The target is a WYL domain-containing protein from Photobacterium: MYQDNFIDAIQHKKKIRLTFIAKENGTETTKICAPIDFGPKRISENQCNRYHLWDFDSDPRHHILSVLPERIVKMEVLTEKFSPEDFVAWPTNWFVKRDWGKYS

The starting binder is a nanobody (VHH), numbered sequentially along the chain: EVQLQASGGGLVQAGGSLRLSCAASGSISGVGDEAWYRQSPGKERELVAKSADGTTSYADSVKGRFTISNDAAKNTVDLQMNSLKPEDTAVYYCNALVDYDDDDSDTSSPVWGQGTQVTVSS

Predicted complex (target, then binder):
Amino acid sequence: MYQDNFIDAIQHKKKIRLTFIAKENGTETTKICAPIDFGPKRISENQCNRYHLWDFDSDPRHHILSVLPERIVKMEVLTEKFSPEDFVAWPTNWFVKRDWGKYS
Amino acid sequence: EVQLQASGGGLVQAGGSLRLSCAASGSISGVGDEAWYRQSPGKERELVAKSADGTTSYADSVKGRFTISNDAAKNTVDLQMNSLKPEDTAVYYCNALVDYDDDDSDTSSPVWGQGTQVTVSS
């Protein structure tokens, strides 16, 4: 549903206002994020693709959100942009190709 | 609080081998998308090896000599370094995405380890 717009926002470095059902309490939550990838979660049980986003306002342990498509209520691509160098501090191995320079 | 601790460094003669280990400690459910970097004096930190999803890649300068691997039971990432050269002298750092086990499984964060010194003498 939102995948094409999400991938386009990755390519053009546009922020997203994401509204989703939080797993831990089942309530609607809205966050301003940078879209970073689309694909399975690599660490474990993997299987279903997720939207992966950087949550700028989280505590340090929860910067990357990995949201199943069925938990998304609304995804709004914003005109505000982000800079990958402000937060990408790990070895990337993206499912979605992008031109983020040395952060590709 | 989670920490990644790199260990296994030391002084070794050229042609020798070392095995570095990066261990995660604290309340975590897993470690993924891991890498090793190194930094020599006066140079920028460079990527040496990375592993994600069973796919590995290496810097050209270490291909065929270094091997990255992991042990999911211990939550460690290892770097086997063979045929060491003086040019490999550097502080080696590990980095990984960490899932926290006191949270839902929908979040993670990148974590850097403290470095371990490798010195290769001629």

All structures and binding effects described here are predicted by computation rather than measured in a laboratory.

## Round 1: positions 32 and 105

The predicted binding call for G32→P with S105→P is a loss against the starting design, which remains the current lead. In the binder, CDR1's G32 grazes target I43, while CDR3's S105 hydrogen-bonds through its backbone to target K41. The variant has no reliable placement. Proline restricts the backbone and lacks an amide hydrogen, so either substitution might disturb its loop.

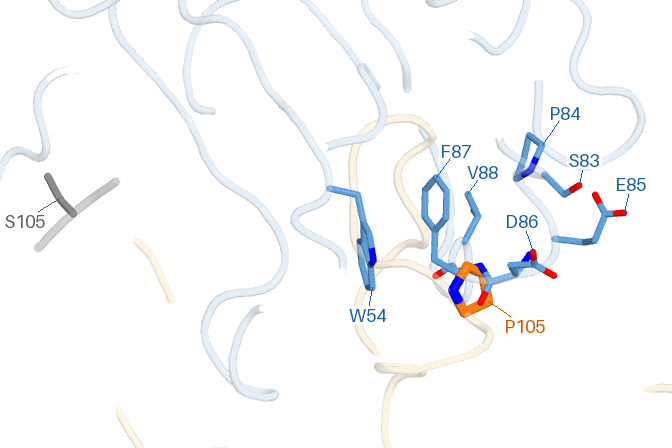
S105→P, with the variant laid onto the earlier pose near target W54 and S83 to V88, showing the old side chain in gray, the new in orange and the target in blue. These views use one predicted model apiece and draw its polar contacts as dashes; the text counts only contacts that most of the models share.

## Round 2: positions 53 and 97

Here's the takeaway for D53→Q with L97→W: predicted binding deteriorates. In the lead, CDR2's D53 rests against target R42, and CDR3's L97 against target W90. Losing a negative charge beside arginine could be costly, as could crowding in a large indole, but the variant's position is too uncertain to tell.

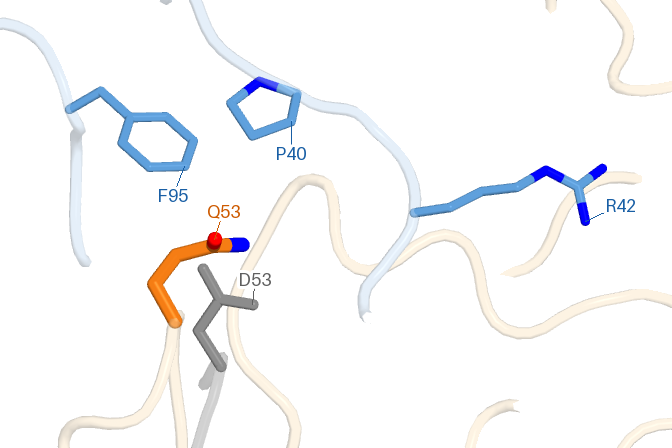
D53→Q with target P40, R42 and F95.

## Round 3: positions 32 and 100

So, the G32→A, Y100→G variant versus the current lead: they are predicted to bind about the same, and the lead stays. Alanine makes no lasting target contact. In CDR3, the tyrosine lies against target R61, whereas glycine only brushes target R61 and H62. Removing a whole ring at so little cost suggests that this contact contributes little.

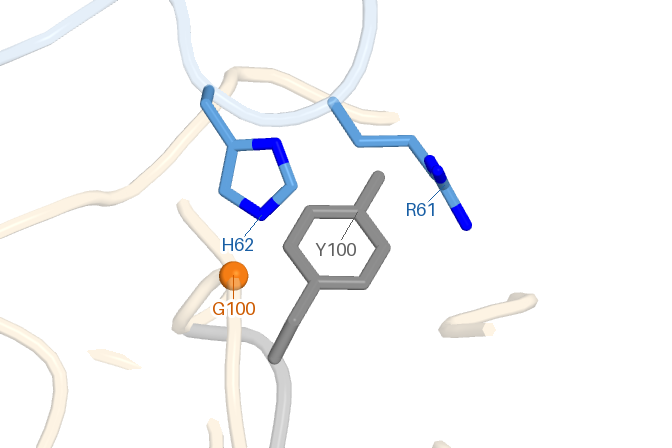
Y100→G with target R61 and H62.

## Round 4: positions 100, 107 and 109

Variant Y100→W, T107→F, S109→Q behaves in the model as a compromised binder. The original CDR3 residues line one target loop: Y100 and S109 meet target R61, T107 meets target H62, and S109 hydrogen-bonds to the backbone of target P60. Every replacement is larger, so crowding is plausible, though no dependable pose emerges to confirm it.

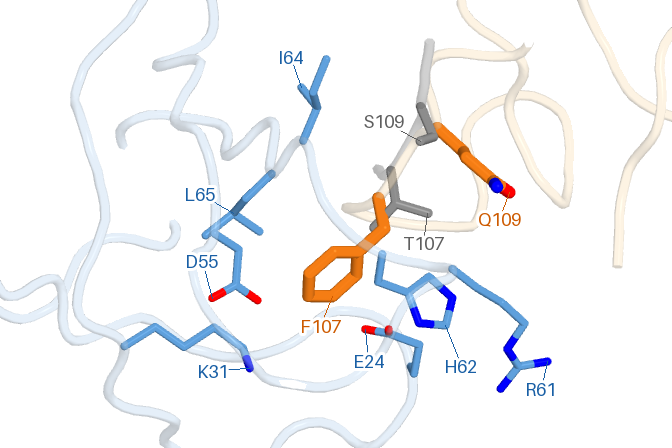
T107→F and S109→Q with target residues including R61, H62, I64 and L65.

## Round 5: positions 102 and 108

The D102→N, S108→T change is roughly neutral for predicted binding and is not kept. Binder position 102 has no steady partner either way. Threonine preserves the backbone hydrogen bonds from binder position 108 to target strand residues H63 and I64, as main-chain pairing often allows. It also touches target I43, while binder D33 loses its salt bridge to target R42, and these effects may cancel.

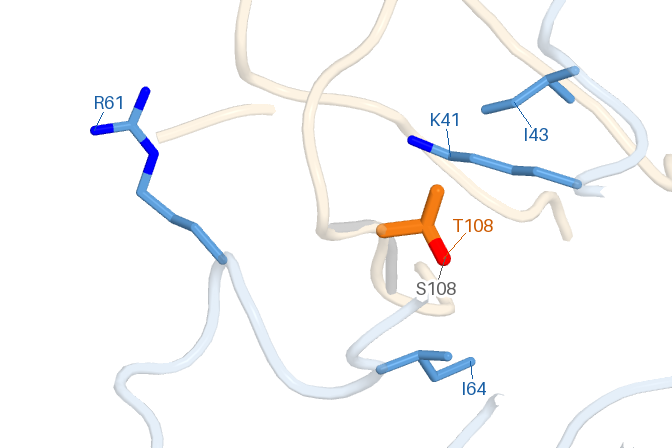
S108→T with target K41, I43, R61 and I64.

## Round 6: positions 104 and 106

For D104→E with D106→P, the predicted binding call is a loss. Binder D104 only skims target K23, but binder D106 pairs backbone to backbone with target S66. Proline cannot donate a backbone hydrogen bond and fits strand pairing poorly, making it the likelier culprit. That remains an inference, since the variant cannot be placed reliably.

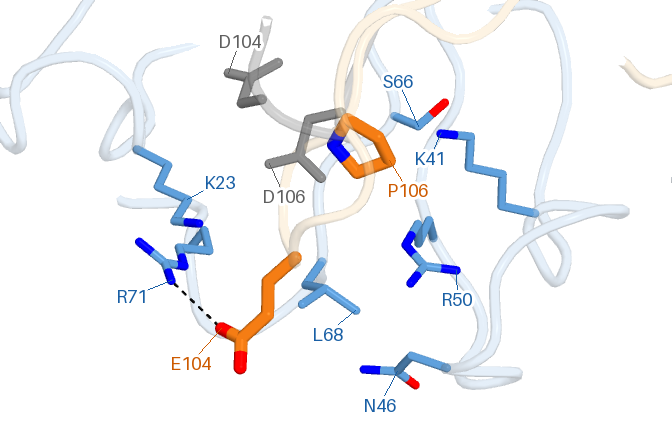
D106→P and D104→E with target residues including K23, K41, R50 and S66.

## Round 7: positions 106 and 110

The takeaway for D106→E with P110→Y: predicted binding holds about steady, and the lead is unchanged. Glutamate keeps the pairing with target S66, reaches target A22 and K23, and hydrogen-bonds to the latter's backbone. Proline at binder position 110 sits against target W54 and W90; tyrosine exchanges the W54 contact for target I64.

Elsewhere, binder D53 gains a hydrogen bond to target N93, but binder L97 leaves target W90 and binder S109 loses its bond to target P60. The interface seems rearranged to little net effect.

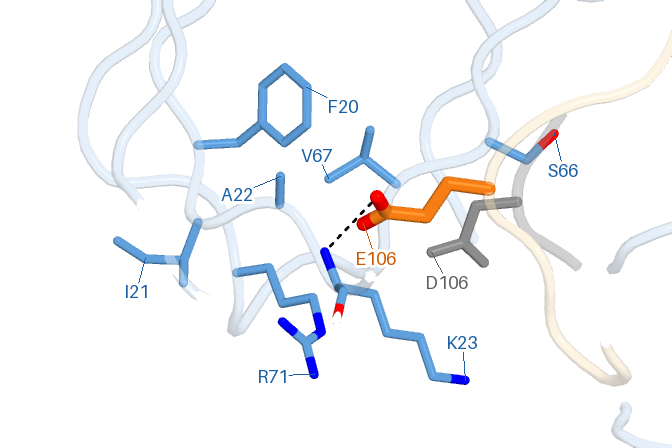
D106→E with target F20 to K23, S66, V67 and R71.

## Round 8: positions 50 and 110

Set K50→Y with P110→I against the current lead, and the variant is predicted to bind more weakly. CDR2's K50 lies along target P91 and hydrogen-bonds to the backbone of target T92, while binder P110 meets the target tryptophans W54 and W90. A rigid ring may be a poor substitute for lysine's flexible reach, but the pose is unresolved and neither substitution can be singled out.

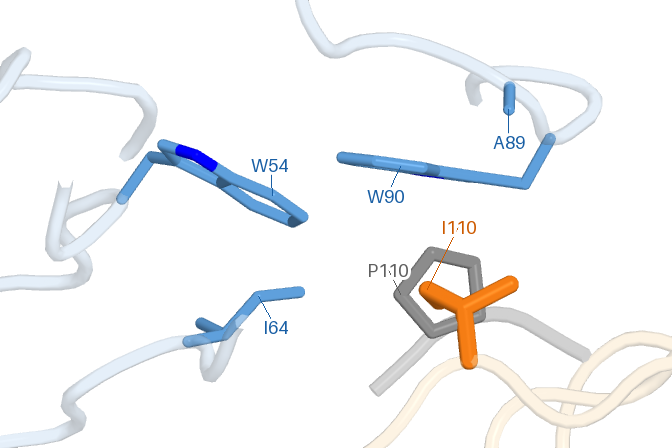
P110→I with target W54, I64, A89 and W90.

## Round 9: positions 95, 108 and 110

Variant N95→M, S108→T, P110→N is modelled as a severely compromised binder. No trustworthy pose forms. Threonine at 108 is tolerated in round 5, so suspicion falls on binder positions 95 and 110, both originally against target W90. Polar asparagine may suit that aromatic surface less well than proline.

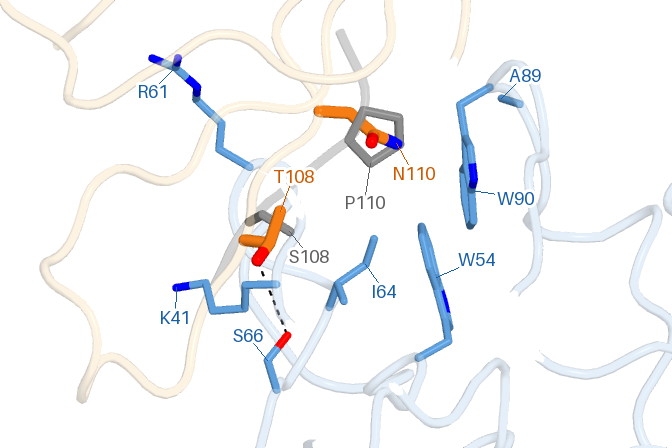
S108→T and P110→N with target residues including W54, I64, S66 and W90.

## Round 10: positions 29, 32 and 52

The S29→F, G32→Y, A52→L change helps predicted binding, and this variant becomes the current lead. In CDR1, the serine has no steady contact and the glycine hardly reaches target I43; both new rings settle against that isoleucine. CDR2's leucine keeps alanine's contact with target N93, and binder D104 gains a hydrogen bond to target S44. Covering a hydrophobic side chain with aromatic rings plausibly explains the gain, though the substitutions share the credit.

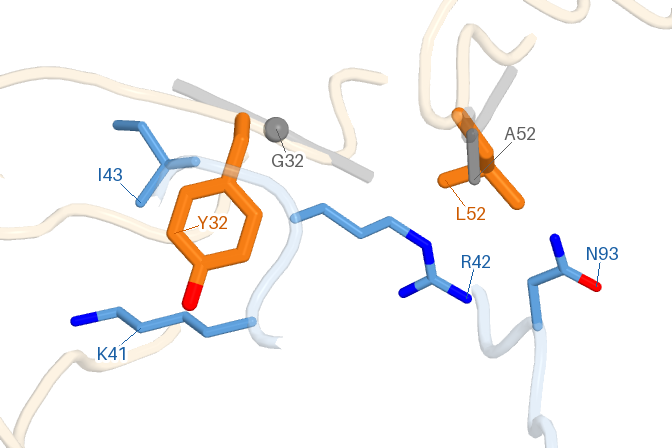
A52→L and G32→Y with target K41, R42, I43 and N93.

## Round 11: positions 33 and 105

The predicted binding call for D33→N with S105→V is a gain, and both substitutions join the lead. CDR1's position 33 trades a salt bridge with target R42 for a hydrogen bond to the backbone of target P91. Binder position 105 gives up hydrogen bonds to target K41 and R50, and its valine nestles against target F20, V67 and R71. A small nonpolar side chain seems well suited to this largely hydrophobic site.

Other binder residues take up the vacated partners: Y32 contacts target R42, while D101 forms a backbone hydrogen bond and D102 a salt bridge with target K41.

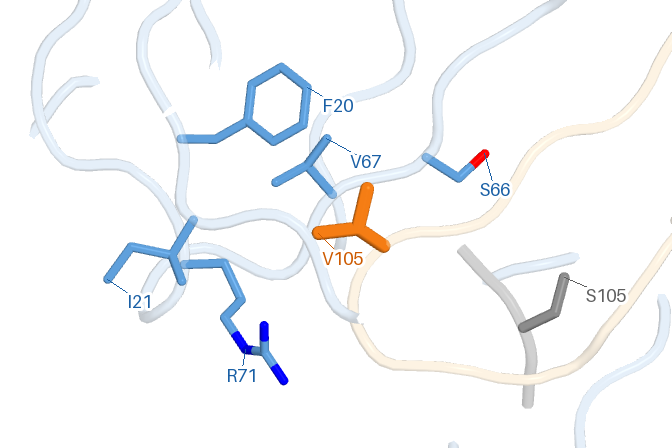
S105→V, with the old binder laid onto the new pose, beside target F20, I21, S66, V67 and R71.

## Round 12: positions 29 and 104

Here's the takeaway for F29→W with D104→E: predicted binding deteriorates. Tryptophan makes only glancing contact with target I43. Binder D104, in the current lead, has a salt bridge to target helix residue R71 and backbone hydrogen bonds to target R50 and L68. Glutamate loses these and merely brushes target A22 and K23, and binder D101 and D102 lose their bonds to target K41. The charge is unchanged, so side-chain length may matter here.

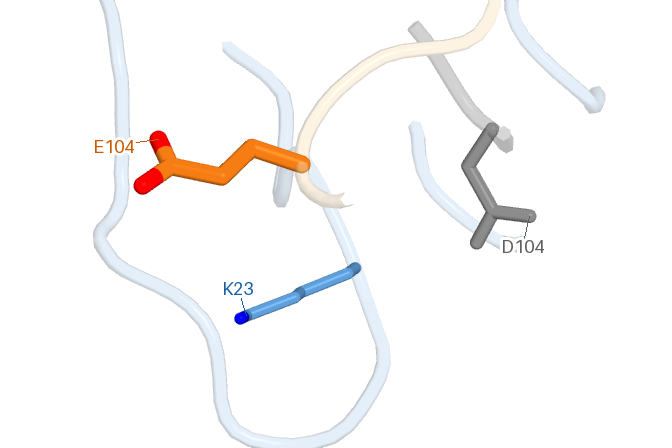
D104→E, with the old binder laid onto the new pose, beside target K23.

## Round 13: positions 30, 97 and 105

So, G30→I, L97→F and V105→L versus the current lead: the variant is predicted to bind far more weakly. Isoleucine improves on glycine's faint contact with target I43, but binder F29 loses its own. Phenylalanine at 97 keeps target W90 and adds target I64. Leucine, however, only grazes target F20, where valine fits among target F20, V67 and R71. Binder D101 and D102 also release target K41. Leucine may be the wrong size or shape for this site.

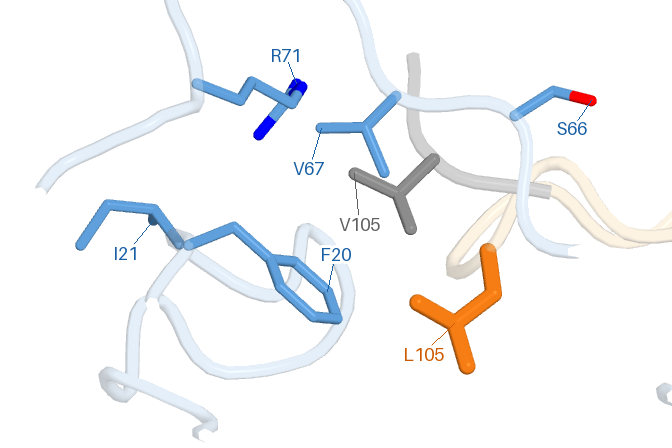
V105→L with target F20, I21, S66, V67 and R71.

## Round 14: positions 29, 52 and 109

Variant F29→R, L52→D, S109→N behaves in the prediction as a weaker binder. Arginine replaces packing against target I43 with a positive charge near target K41, a probable repulsion. Aspartate trades leucine's packing against target P91 and N93 for a hydrogen bond to N93 and a salt bridge to target R42, but binder D53 loses its own bridge to that arginine. Asparagine adds hydrogen bonds to the target backbone at P60 and H63. These polar gains apparently cannot repay the losses.

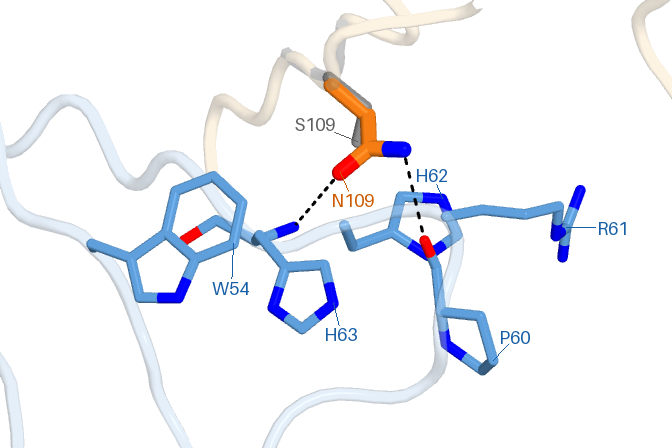
S109→N with target W54 and P60 to H63.

## Round 15: positions 95 and 106

The N95→E, D106→Y change badly hurts predicted binding. Glutamate presses against target W90, which asparagine by now scarcely touches, putting a charge beside a hydrophobic ring. Tyrosine keeps the backbone pairing with target S66 and lies against target K41 and R50, but forfeits aspartate's salt bridge to K41. Binder F29 and N33 also lose their holds on target I43 and P91, respectively. Either change in charge could contribute.

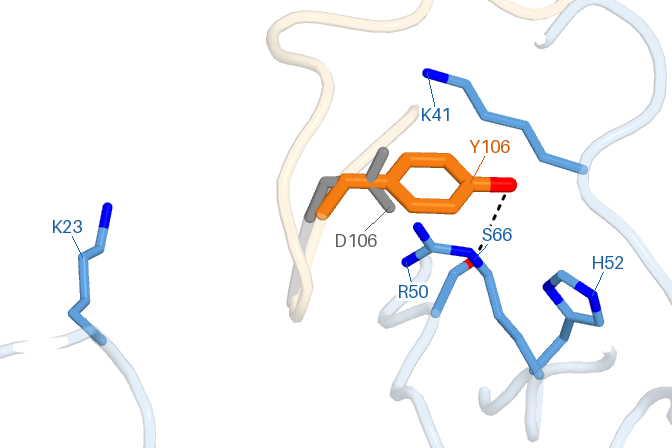
D106→Y with target K23, K41, R50, H52 and S66.

## Round 16: positions 97 and 102

For L97→Q with D102→Q, the predicted binding call is a large loss. The model finds no convincing placement. Glutamine puts a polar group where leucine meets target W90, and at binder position 102 it removes the charge from an aspartate bonded to target K41 and S44. Unlike in round 5, that aspartate now has partners, so neutralizing it may carry a cost.

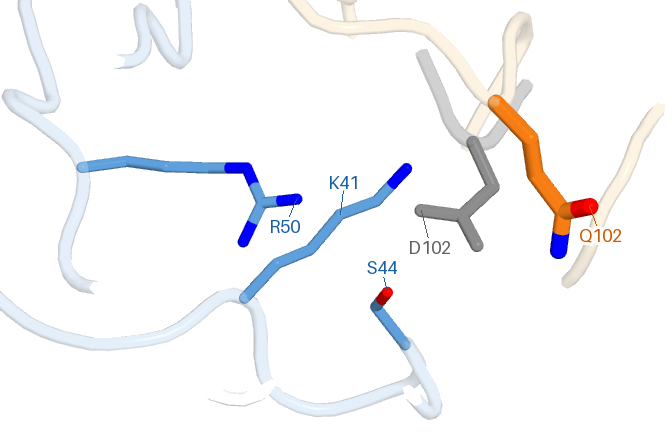
D102→Q with target K41, S44 and R50.

## Round 17: positions 31 and 107

The takeaway for V31→L with T107→I: predicted binding improves, and the variant becomes the current lead. CDR1's position 31 only skims target I43 with either residue. Threonine at 107 lightly touches target I64 and L65, whereas isoleucine rests against target H63. Binder L97 also gains target I64, although binder D102 loses its hydrogen bond to target S44. Closer packing along the target strand is a reasonable explanation, but neither substitution is tested alone.

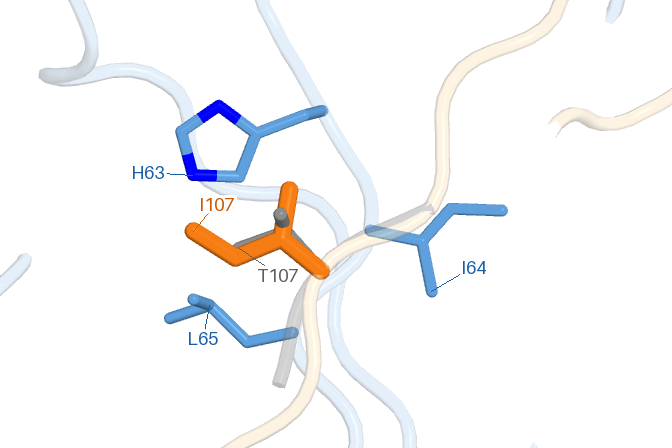
T107→I with target H63, I64 and L65.

## Round 18: positions 29, 101 and 107

Compare F29→S, D101→S and I107→T with the current lead: the variant is expected to bind more weakly. Positions 29 and 107 return to their starting residues, so the binder loses the ring against target I43 and shifts from target H63 to H62. Serine at 101 hydrogen-bonds to target K41, and binder D106 gains a salt bridge to target R50. However, binder D102 loses its bridge to K41, and binder D103 and D104 lose their backbone bonds to R50. The result fits a role for the earlier hydrophobic additions without isolating either.

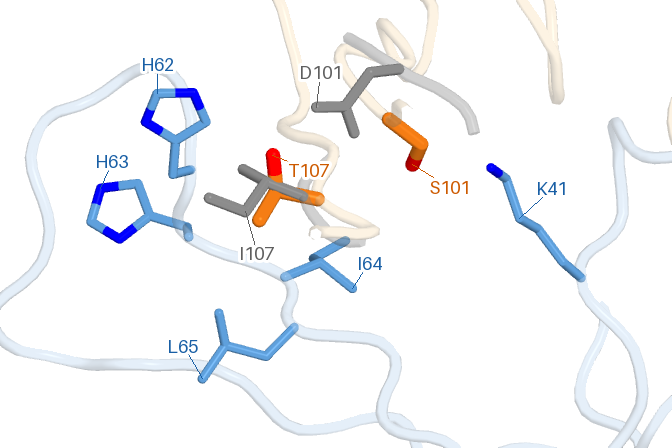
I107→T and D101→S with target K41 and H62 to L65.

## Round 19: positions 31, 102 and 103

Variant L31→V, D102→N, D103→F is modelled as a heavily compromised binder. Valine loses a marginal contact with target I43. Asparagine gives up the salt bridge to target K41, and phenylalanine drops the backbone bond to target R50, only brushing target K23. Binder V105 also slips away from target A22 and R71. Removing neighboring negative charges seems to unsettle CDR3 on this basic surface.

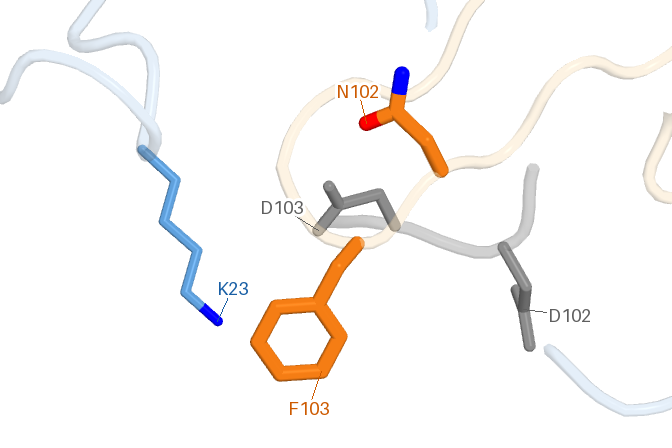
D102→N and D103→F, with the old binder laid onto the new pose, beside target K23.

## What this target wants

The best design is the round 17 lead, carrying S29→F, V31→L, G32→Y, D33→N, A52→L, S105→V and T107→I. It is predicted to bind far better than the start, with a confidently modelled interface.

Its sequence is: EVQLQASGGGLVQAGGSLRLSCAASGSIFGLYNEAWYRQSPGKERELVAKSLDGTTSYADSVKGRFTISNDAAKNTVDLQMNSLKPEDTAVYYCNALVDYDDDDVDISSPVWGQGTQVTVSS

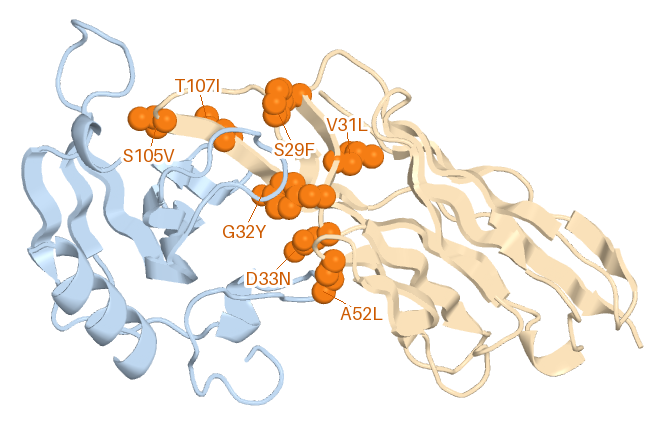
The final complex, with the target in pale blue, the binder in pale orange and side chains that differ from the start as orange spheres.

The predictions favor a CDR3 that pairs with the target's strand, binder D106 to target S66 and binder S108 to target I64. Around that pairing they favor aspartates facing basic residues: binder D99, D102 and D106 bridge to target K41, and binder D104 to target R71. In CDR2, D53 does the same with target R42.

They also favor well-fitted packing. Binder V105 sits among target F20, A22, V67 and R71, binder I107 meets target H63, and binder L97 and P110 cover target W90. Aromatic binder residues F29 and Y32 cover target I43. Target P91 takes packing from binder A35, K50 and L52, and a hydrogen bond to its backbone from binder N33.

Because every variant combines substitutions, the cautions are inferences. The predictions argue against proline at binder positions 105 or 106, positive charge near target K41, neutralizing aspartates engaged in CDR3 salt bridges, and lengthening binder D104 or V105. Above all, they favor new contacts that leave the existing ones in place.